The target is a bacterial Roadblock/LAMTOR2 domain-containing protein.

Target sequence: MLETLDRLKSSSGVLAVILTDLDGAILYTASDMDIAPPLVRGMILSFAGYMQQIVTQLDMGKLTEVDVETTTGRIMVVRTKDSVLSILTTRQSNLGIIRIAMGRALKDLSESA

Starting antibody Fv, numbered sequentially along each chain: VH: QVQLQESGAEVMKPGASVKISCKATGYTFTIYMLEWMKQRPGGGLEYIGEIPPLTGIKYYNEKFKGKATFTADTSSNTAYMQLSSLTSEDSAVYYCARLTPEDLYWGQGTTLTVSS VL: DIELTQSPATLSVTPGDSVSLSCRASQSVRKYLHWYQQKSHEPPRLLIKYASTLESGIPSRFSGSGSGTDFTLSINSVETEDFGMYFCGQFYMLPLTFGGGTKLEIK

A model of the two together, with the target as the first chain:
């Protein structure tokens, strides 16, 4: 599992990879950003909480993934059964390659649970 | 300017509960997490946990699960920490703090004394 | 939990001396280590963020270095207002943890 997350972090354009459990405890973190990983994860989890409220109010089930594009990069958040995976990237990142690496990490997380 | 105003000093008896407040001004309360810390006399700082002010997952250090409970009131821009089943080990200064990418801003601290 | 060990526990110096304070982490915290100064009955004051970045308004006689597990706070030519407690804190993993502190006192 750690090796798969390390490979994801090593993908070109990936600035940060943060994995938490559903209680917000950090299970893995690797970041090139100045912003401390606990702060980044806290803001992302708060945002995901808002989105879940919208999803619930619209009767759309459970939030599984959020993908946010900004002028300088991208924030991707995926909720699994037991965890939340957050990935921050630059604009120059190859999204296809990153999504393949994400898919492998998510598969390993589901098998390790 | 950013201000975190904590409630005043408290003297409590063992077994009681206390609620410490942290009123935030000078920024958008709902954007940033609030951190809580404990500092006993002559001791170092201990991290209690954090609260997202609007929605999200409250994080508690294992050492404080069952001792501390966080709440927040967005209408008054105030976060709260309740400490239950007080003992003399709970006598300390308690800080709230806002952690942002640029700054860590501490409240002035709330002194709690638990004595019989 | 990531343990931060500060040394020395106490450092007695004369104003004008230059000093270095050490903080060692039990595992890598990369650059996510901050240094704080604390005077009696005051909240901690941020001096150095991210191991080496001087906080706005802090005198240039303060500097920080290191990464990973070994960190140093340096004070060039200690002034009388510099006496007090110094803490390192790591912001890489939860729970956030802090060192036990170094007391800088007048000789």
């Amino acid at each position: 599992m750690l090796e798969t997350l390390d490979r994801l972090k090593s993908s070109s354009g990936v600035l940060a990879v943060i994995l938490t459990d559903l209680d917000g405890a950090i299970l893995y973190t690797a970041s090139d950003m100045d912003i401390a990983p606990p702060l980044v994860r806290g803001m992302i989890l708060s945002f995901a909480g808002y989105m879940q409220q919208i999803v619930t109010q619209l009767d759309m089930g459970k939030l599984t993934e959020v993908d946010v594009e900004t002028t300088t990069g991208r924030i991707m958040v995926v909720r699994t059964k037991d965890s939340v995976l957050s990935i921050l990237t630059t604009r120059q990142s190859n999204l296809g390659i990153i999504r393949i690496a994400m898919g492998r990490a998510l598969k390993d997380l589901s098998e390790s649970a | 300017q950013v201000q975190l105003q904590e409630s005043g000093a408290e003297v409590m008896k063992p077994g009681a509960s206390v609620k410490i407040s942290c009123k935030a001004t000078g920024y958008t309360f709902t954007i940033y997490m609030l951190e809580w810390m404990k500092q006993r006399p002559g001791g170092g700082l201990e991290y209690i946990g954090e609260i997202p002010p609007l929605t999200g997952i409250k994080y508690y250090n294992e050492k404080f699960k069952g001792k501390a409970t966080f709440t927040a009131d967005t209408s008054s821009n105030t976060a709260y920490m309740q400490l239950s089943s007080l003992t003399s080990e709970d006598s300390a200064v308690y800080y709230c703090a806002r952690l942002t990418p640029e700054d860590l801003y501490w409240g002035q601290g709330t002194t709690l004394t638990v004595s019989s | 939990d990531i343990e931060l060990t500060q040394s020395p526990a106490t450092l007695s110096v004369t104003p004008g001396d230059s000093v270095s304070l050490s903080c060692r982490a039990s595992q890598s915290v990369r650059k996510y280590l901050h240094w704080y100064q604390q005077k009696s009955h005051e909240p901690p004051r941020l001096l150095i963020k991210y191991a080496s970045t001087l906080e706005s308004g802090i005198p240039s006689r303060f500097s920080g270095s290191g990464s990973g597990t070994d960190f140093t706070l340096s004070i060039n030519s200690v002034e009388t207002e510099d006496f007090g407690m110094y803490f390192c804190g790591q912001f890489y993993m939860l729970p956030l943890t802090f060192g036990g502190g170094t007391k800088l006192e007048i000789k």

All structures and binding changes described here were predicted by computation, and none was measured.

## Trial 1: heavy 30 and 57

Lysine in place of heavy Thr30, with leucine in place of heavy Ile57, came out far behind the starting design in the prediction. Thr30 had only grazed target Tyr50, while Ile57 had rested against target Asp23. The variant could not be placed reliably, so neither the added charge nor the shifted branch could be singled out.

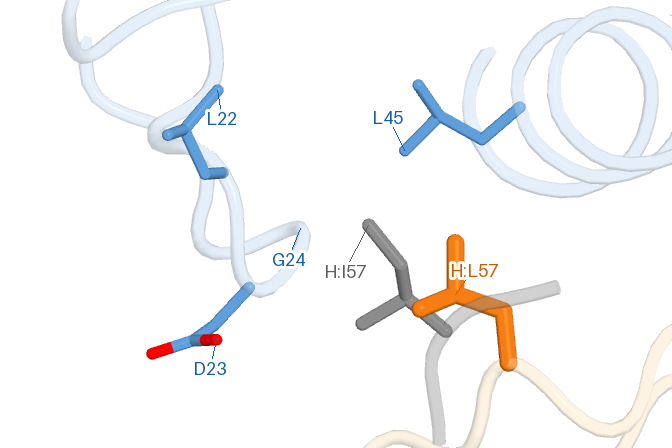
Leucine in place of heavy Ile57 near target Leu22, Asp23 and Leu45, with the old side chain gray, the new one orange and the target blue. Dashes in these pictures mark polar contacts in a single prediction; some don't hold up in repeat predictions, and the text doesn't count them.

## Trial 2: light 30 and 92

With tyrosine in place of light Arg30 and leucine in place of light Tyr92, the predicted effect was negative. Arg30 had been peripheral, but Tyr92 had lain against target Thr29 and Pro37 and hydrogen-bonded to the Thr29 backbone. Leucine's side chain cannot make that bond, which may have mattered, though the new pose was uncertain.

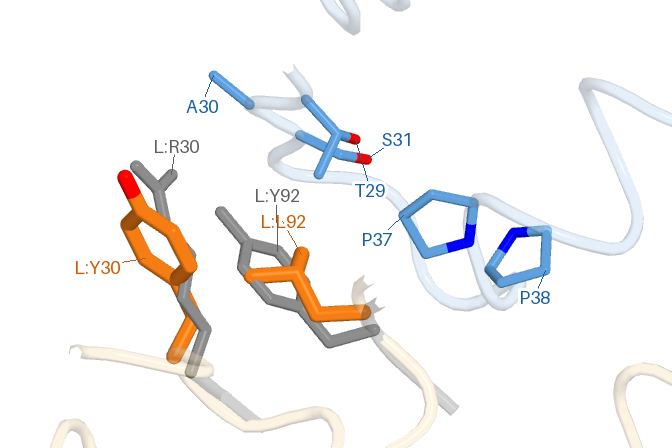
Tyrosine in place of light Arg30 and leucine in place of light Tyr92, near target Thr29, Ser31 and Pro37.

## Trial 3: light 92 and 94

The modelled interaction got much weaker with tryptophan in place of light Tyr92 and asparagine in place of light Leu94. Leu94 had nestled against target Ile26, Pro38 and Arg41. No dependable pose emerged, but a polar amide probably suited that largely greasy patch poorly, and tryptophan may have been too bulky.

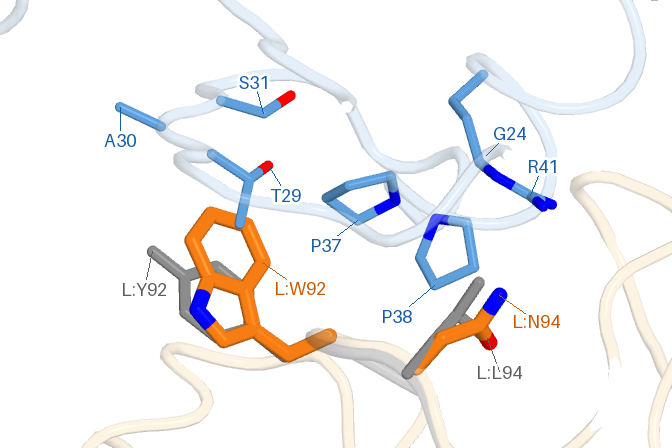
Tryptophan in place of light Tyr92 and asparagine in place of light Leu94, overlaid on the earlier pose near target Thr29, Pro38 and Arg41.

## Trial 4: heavy 50 and 101

Threonine in place of heavy Glu50 and phenylalanine in place of heavy Pro101 had a strongly negative predicted effect. Glu50 had formed a salt bridge with target Arg41, and Pro101 had fitted against target Ile35 and Leu39. The pair removed both a charge partner and a rigid loop residue, and either loss could explain why the variant found no clear position.

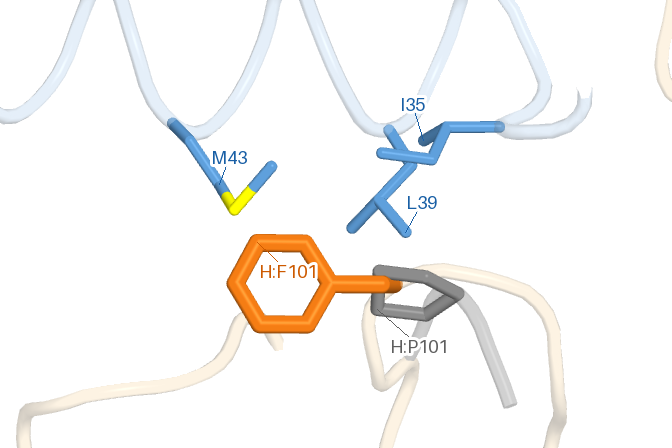
Phenylalanine in place of heavy Pro101, overlaid on the earlier pose near target Ile35, Leu39 and Met43.

## Trial 5: heavy 55 and 99

Asparagine in place of heavy Thr55, with phenylalanine in place of heavy Leu99, came out ahead in the prediction and became the running best. Thr55 had touched target Gly49 and Tyr50 and made a backbone hydrogen bond to Ser46, whereas Asn55 kept only Gly49. Phe99 merely brushed target Leu39, which Leu99 had contacted properly.

The gain may have come from neighbours settling differently: heavy Pro52, Leu54 and Ile57 picked up target Ser46, Gln53 and Leu22, respectively. Meanwhile, light Tyr50 and Tyr92 lost hydrogen bonds to the target backbone, and heavy Pro101 left target Leu39. Neither edit could claim the credit alone.

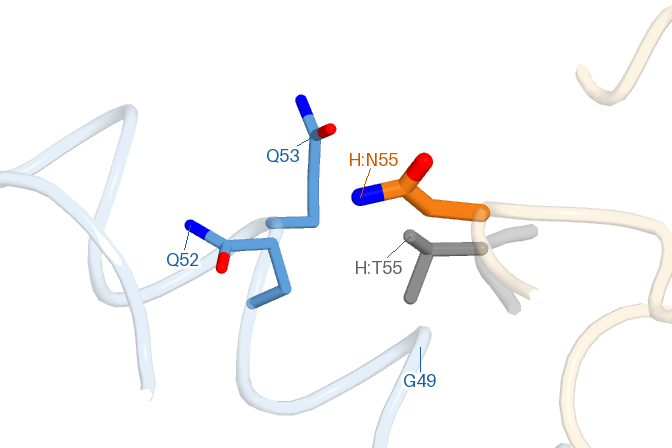
Asparagine in place of heavy Thr55 near target Gly49, Gln52 and Gln53, with the old binder overlaid on the new pose.

## Trial 6: heavy 55 and 101

Threonine in place of heavy Asn55, plus phenylalanine in place of heavy Pro101, fell far behind the running best in the prediction. Asn55 had sat on target Gly49, and Pro101 against target Ile35 and Met43. The pose became unreliable. Since the starting design had accommodated Thr55, suspicion fell more on the large ring replacing proline.

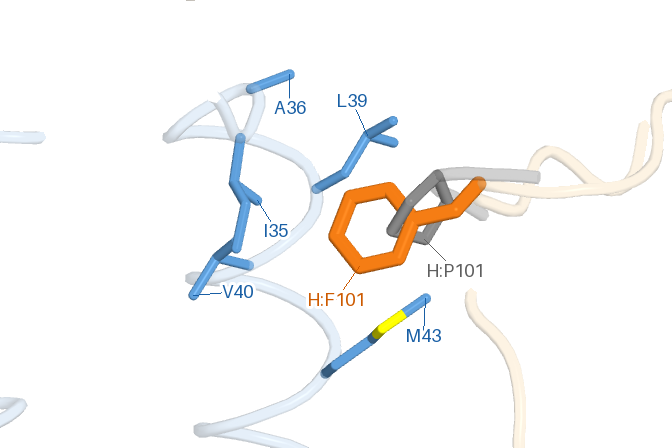
Phenylalanine in place of heavy Pro101 near target Ile35, Leu39 and Met43.

## Trial 7: light 30 and 32

Aspartate in place of both light Arg30 and light Tyr32 made the modelled interaction much weaker. Arg30 had skimmed target Ser31, while Tyr32 had covered target Ala36 and Pro37 and hydrogen-bonded to the Met33 backbone. No trustworthy pose remained, plausibly because two new negative charges faced the target loop carrying Asp32 and Asp34.

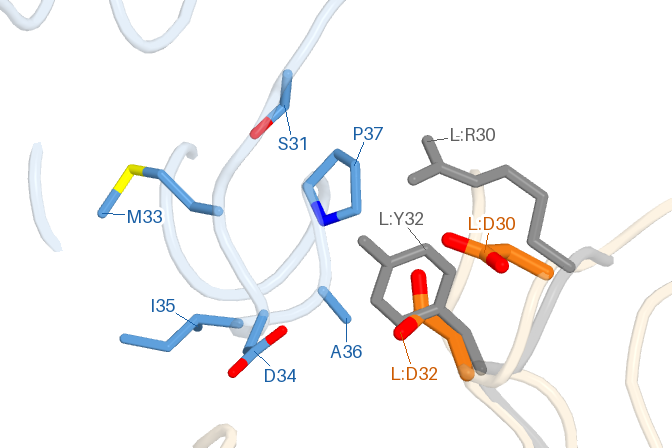
Aspartate in place of light Arg30 and Tyr32, overlaid on the earlier pose near target Ser31, Asp34 and Pro37.

## Trial 8: heavy 58 and light 91

The predicted effect was negative for arginine in place of heavy Lys58 with asparagine in place of light Phe91. Arg58, like the lysine, hardly reached target Asp23. Asn91 met target Ala36 and Pro38 more closely than phenylalanine had, though these nonpolar side chains offer an amide little.

Heavy Asn55 traded target Gly49 for a hydrogen bond to Gln53, while heavy Pro52 and Leu54 lost target Ser46 and Gln53, respectively. That lost packing may have outweighed the new contacts.

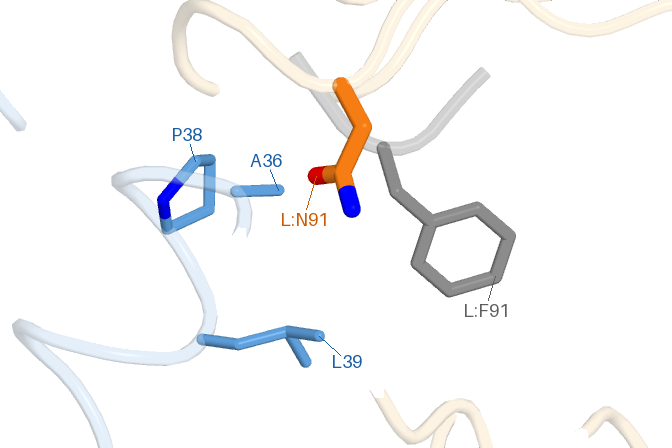
Asparagine in place of light Phe91 near target Ala36, Pro38 and Leu39.

## Trial 9: heavy 55 and light 93

Threonine in place of heavy Asn55 and glutamine in place of light Met93 came out far behind in the prediction. Asn55 had touched target Gly49, and Met93 had leaned on target Ile26. With the pose unresolved, the cause could have been the reversal at heavy 55, a polar group beside isoleucine, or both.

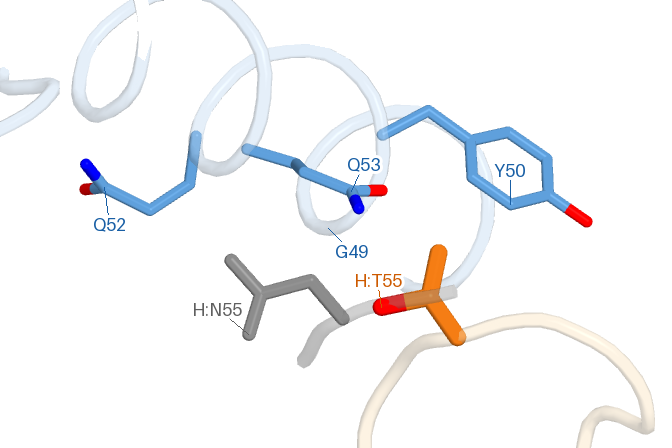
Threonine in place of heavy Asn55 near target Gly49, Tyr50 and Gln53.

## Trial 10: heavy 31 and 33

Leucine in place of heavy Ile31, with valine in place of heavy Met33, sharply weakened the modelled interaction. Ile31 had grazed target Ser46, and Leu31 made no lasting contact. Val33 still met target Gly42, as methionine had, but a salt bridge between heavy Lys65 and target Asp23 disappeared. These small changes did not fully explain so large a drop.

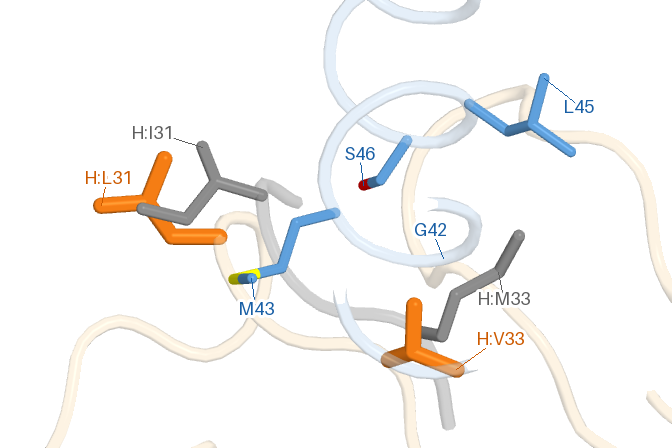
Leucine in place of heavy Ile31 and valine in place of heavy Met33, near target Gly42, Leu45 and Ser46.

## Trial 11: heavy 54 and light 92

Aspartate in place of heavy Leu54 and valine in place of light Tyr92 had a large negative predicted effect. Leu54 had pressed against target Tyr50 and Gln53, and Tyr92 against target Pro37. The variant could not be positioned with confidence. A charge beside an aromatic ring and a smaller side chain beside proline probably both sacrificed packing.

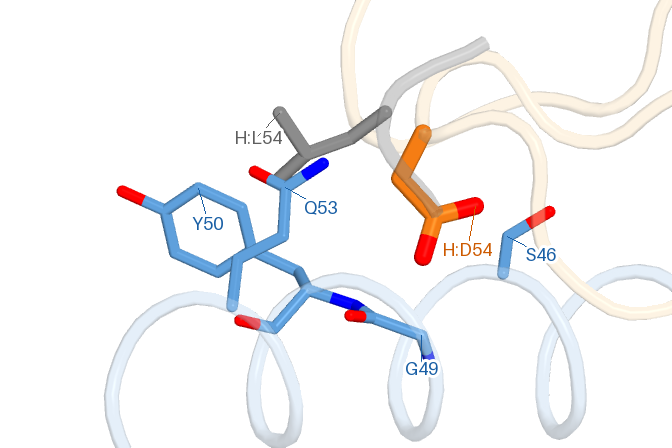
Aspartate in place of heavy Leu54 near target Tyr50 and Gln53.

## Trial 12: heavy 50 and 101

With methionine in place of heavy Glu50 and isoleucine in place of heavy Pro101, the design finished far behind in the prediction. Methionine could not replace the salt bridge to target Arg41. Isoleucine was greasy enough for target Ile35 and Met43 but lacked proline's backbone constraint. The pose was doubtful, and the two effects could not be separated.

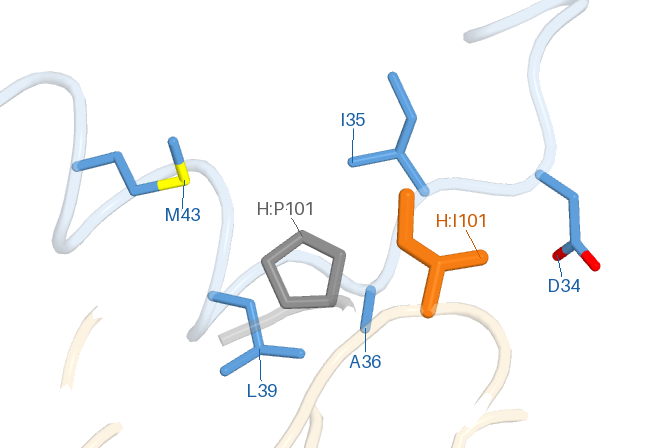
Isoleucine in place of heavy Pro101 near target Ile35, Leu39 and Met43.

## Trial 13: heavy 55 and light 32

The modelled interaction got stronger with glutamine in place of heavy Asn55 and valine in place of light Tyr32, making this the running best. One carbon longer than asparagine, Gln55 kept target Gly49, hydrogen-bonded to its backbone and reached Gln52. Val32 gave up tyrosine's contacts with target Met33 and Pro37, but kept Ala36 and added Ile35, both good partners for a small hydrophobic group.

Heavy Ile31, Tyr32 and Ile57 gained target Tyr50, Ser46 and Leu45, respectively. Heavy Pro101 left target Ile35, and salt bridges from heavy Lys65 to target Asp23 and light Lys31 to target Asp34 vanished. A closer fit along the target helix may have compensated, though neither edit was tested alone.

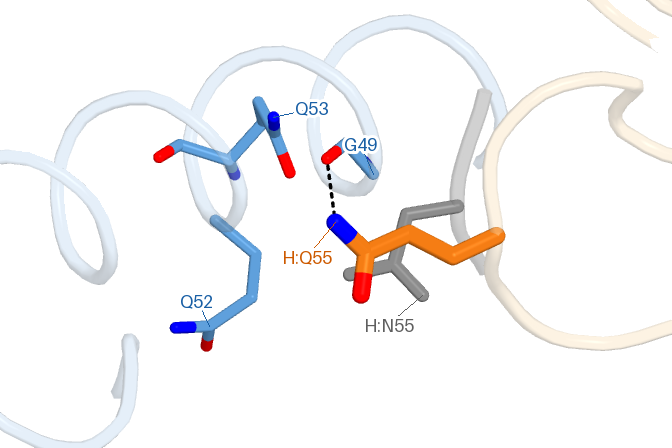
Glutamine in place of heavy Asn55 near target Gly49, Gln52 and Gln53.

## Trial 14: heavy 100 and light 93

Asparagine in place of heavy Thr100, with isoleucine in place of light Met93, had a strongly negative predicted effect. Thr100 had rested on target Met43, while Met93 by now only skirted target Thr29 and Pro38. Losing threonine's methyl group may have hurt, but without a credible pose the cause stayed open.

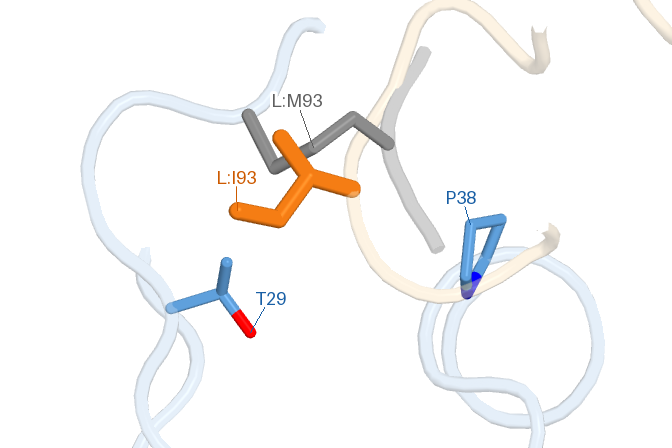
Isoleucine in place of light Met93 near target Thr29 and Pro38.

## Trial 15: heavy 32 and light 50

Leucine in place of heavy Tyr32 and isoleucine in place of light Tyr50 left the modelled interaction much weaker. Tyr32 had lain against target Met43 and made a backbone hydrogen bond to Ser46, while Tyr50 had covered target Ile35. No convincing pose formed, suggesting that at least one broad ring offered something a branched side chain could not.

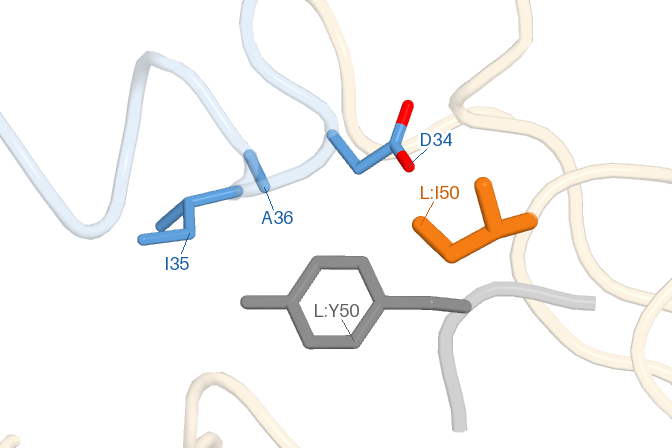
Isoleucine in place of light Tyr50 near target Asp34, Ile35 and Ala36.

## What this target wants

The best design came from trial 13 and carried heavy Gln55, heavy Phe99 and light Val32. It came out far ahead of the start in the prediction, with a moderately confident interface.

Final sequence: VH: QVQLQESGAEVMKPGASVKISCKATGYTFTIYMLEWMKQRPGGGLEYIGEIPPLQGIKYYNEKFKGKATFTADTSSNTAYMQLSSLTSEDSAVYYCARFTPEDLYWGQGTTLTVSS VL: DIELTQSPATLSVTPGDSVSLSCRASQSVRKVLHWYQQKSHEPPRLLIKYASTLESGIPSRFSGSGSGTDFTLSINSVETEDFGMYFCGQFYMLPLTFGGGTKLEIK

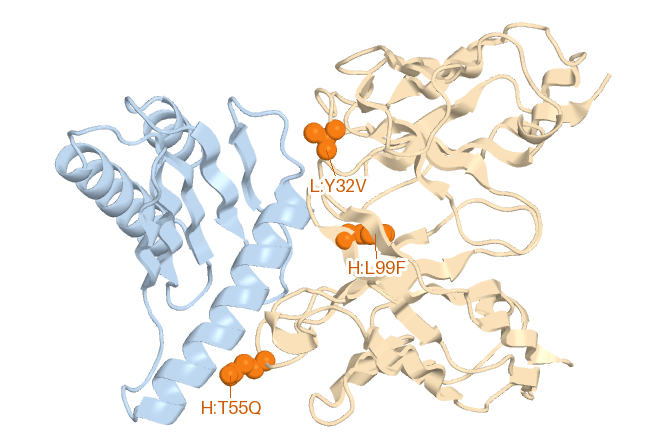
The whole final complex, with the target pale blue, the binder pale orange and side chains that differ from the start as orange spheres.

Because edits came in pairs, single-position preferences remain inferences. The predictions favored mostly nonpolar cover along the target's helical stretch from Pro37 to Gln53. That meant light Tyr92 on Pro37, light Leu94 and Leu96 on Pro38, heavy Phe99 and Pro101 on Leu39, heavy Met33 on Gly42, heavy Tyr32 and Thr100 on Met43, and heavy Leu54 on Tyr50.

They also favored an acid at heavy 50 for target Arg41 and a long amide at heavy 55 for the target Gly49 backbone. The target's loops took hydrophobic partners: heavy Ile57 beside Leu22, and light Val32 and Tyr50 beside Ile35.

The predictions argued against acids near target Asp34, where light Arg30 ended up in a salt bridge, and against polar replacements at heavy 54 or light 91 and 94. Every variant that replaced heavy Glu50, heavy Pro101 or light Tyr92 also came out behind, making those residues sensible to keep.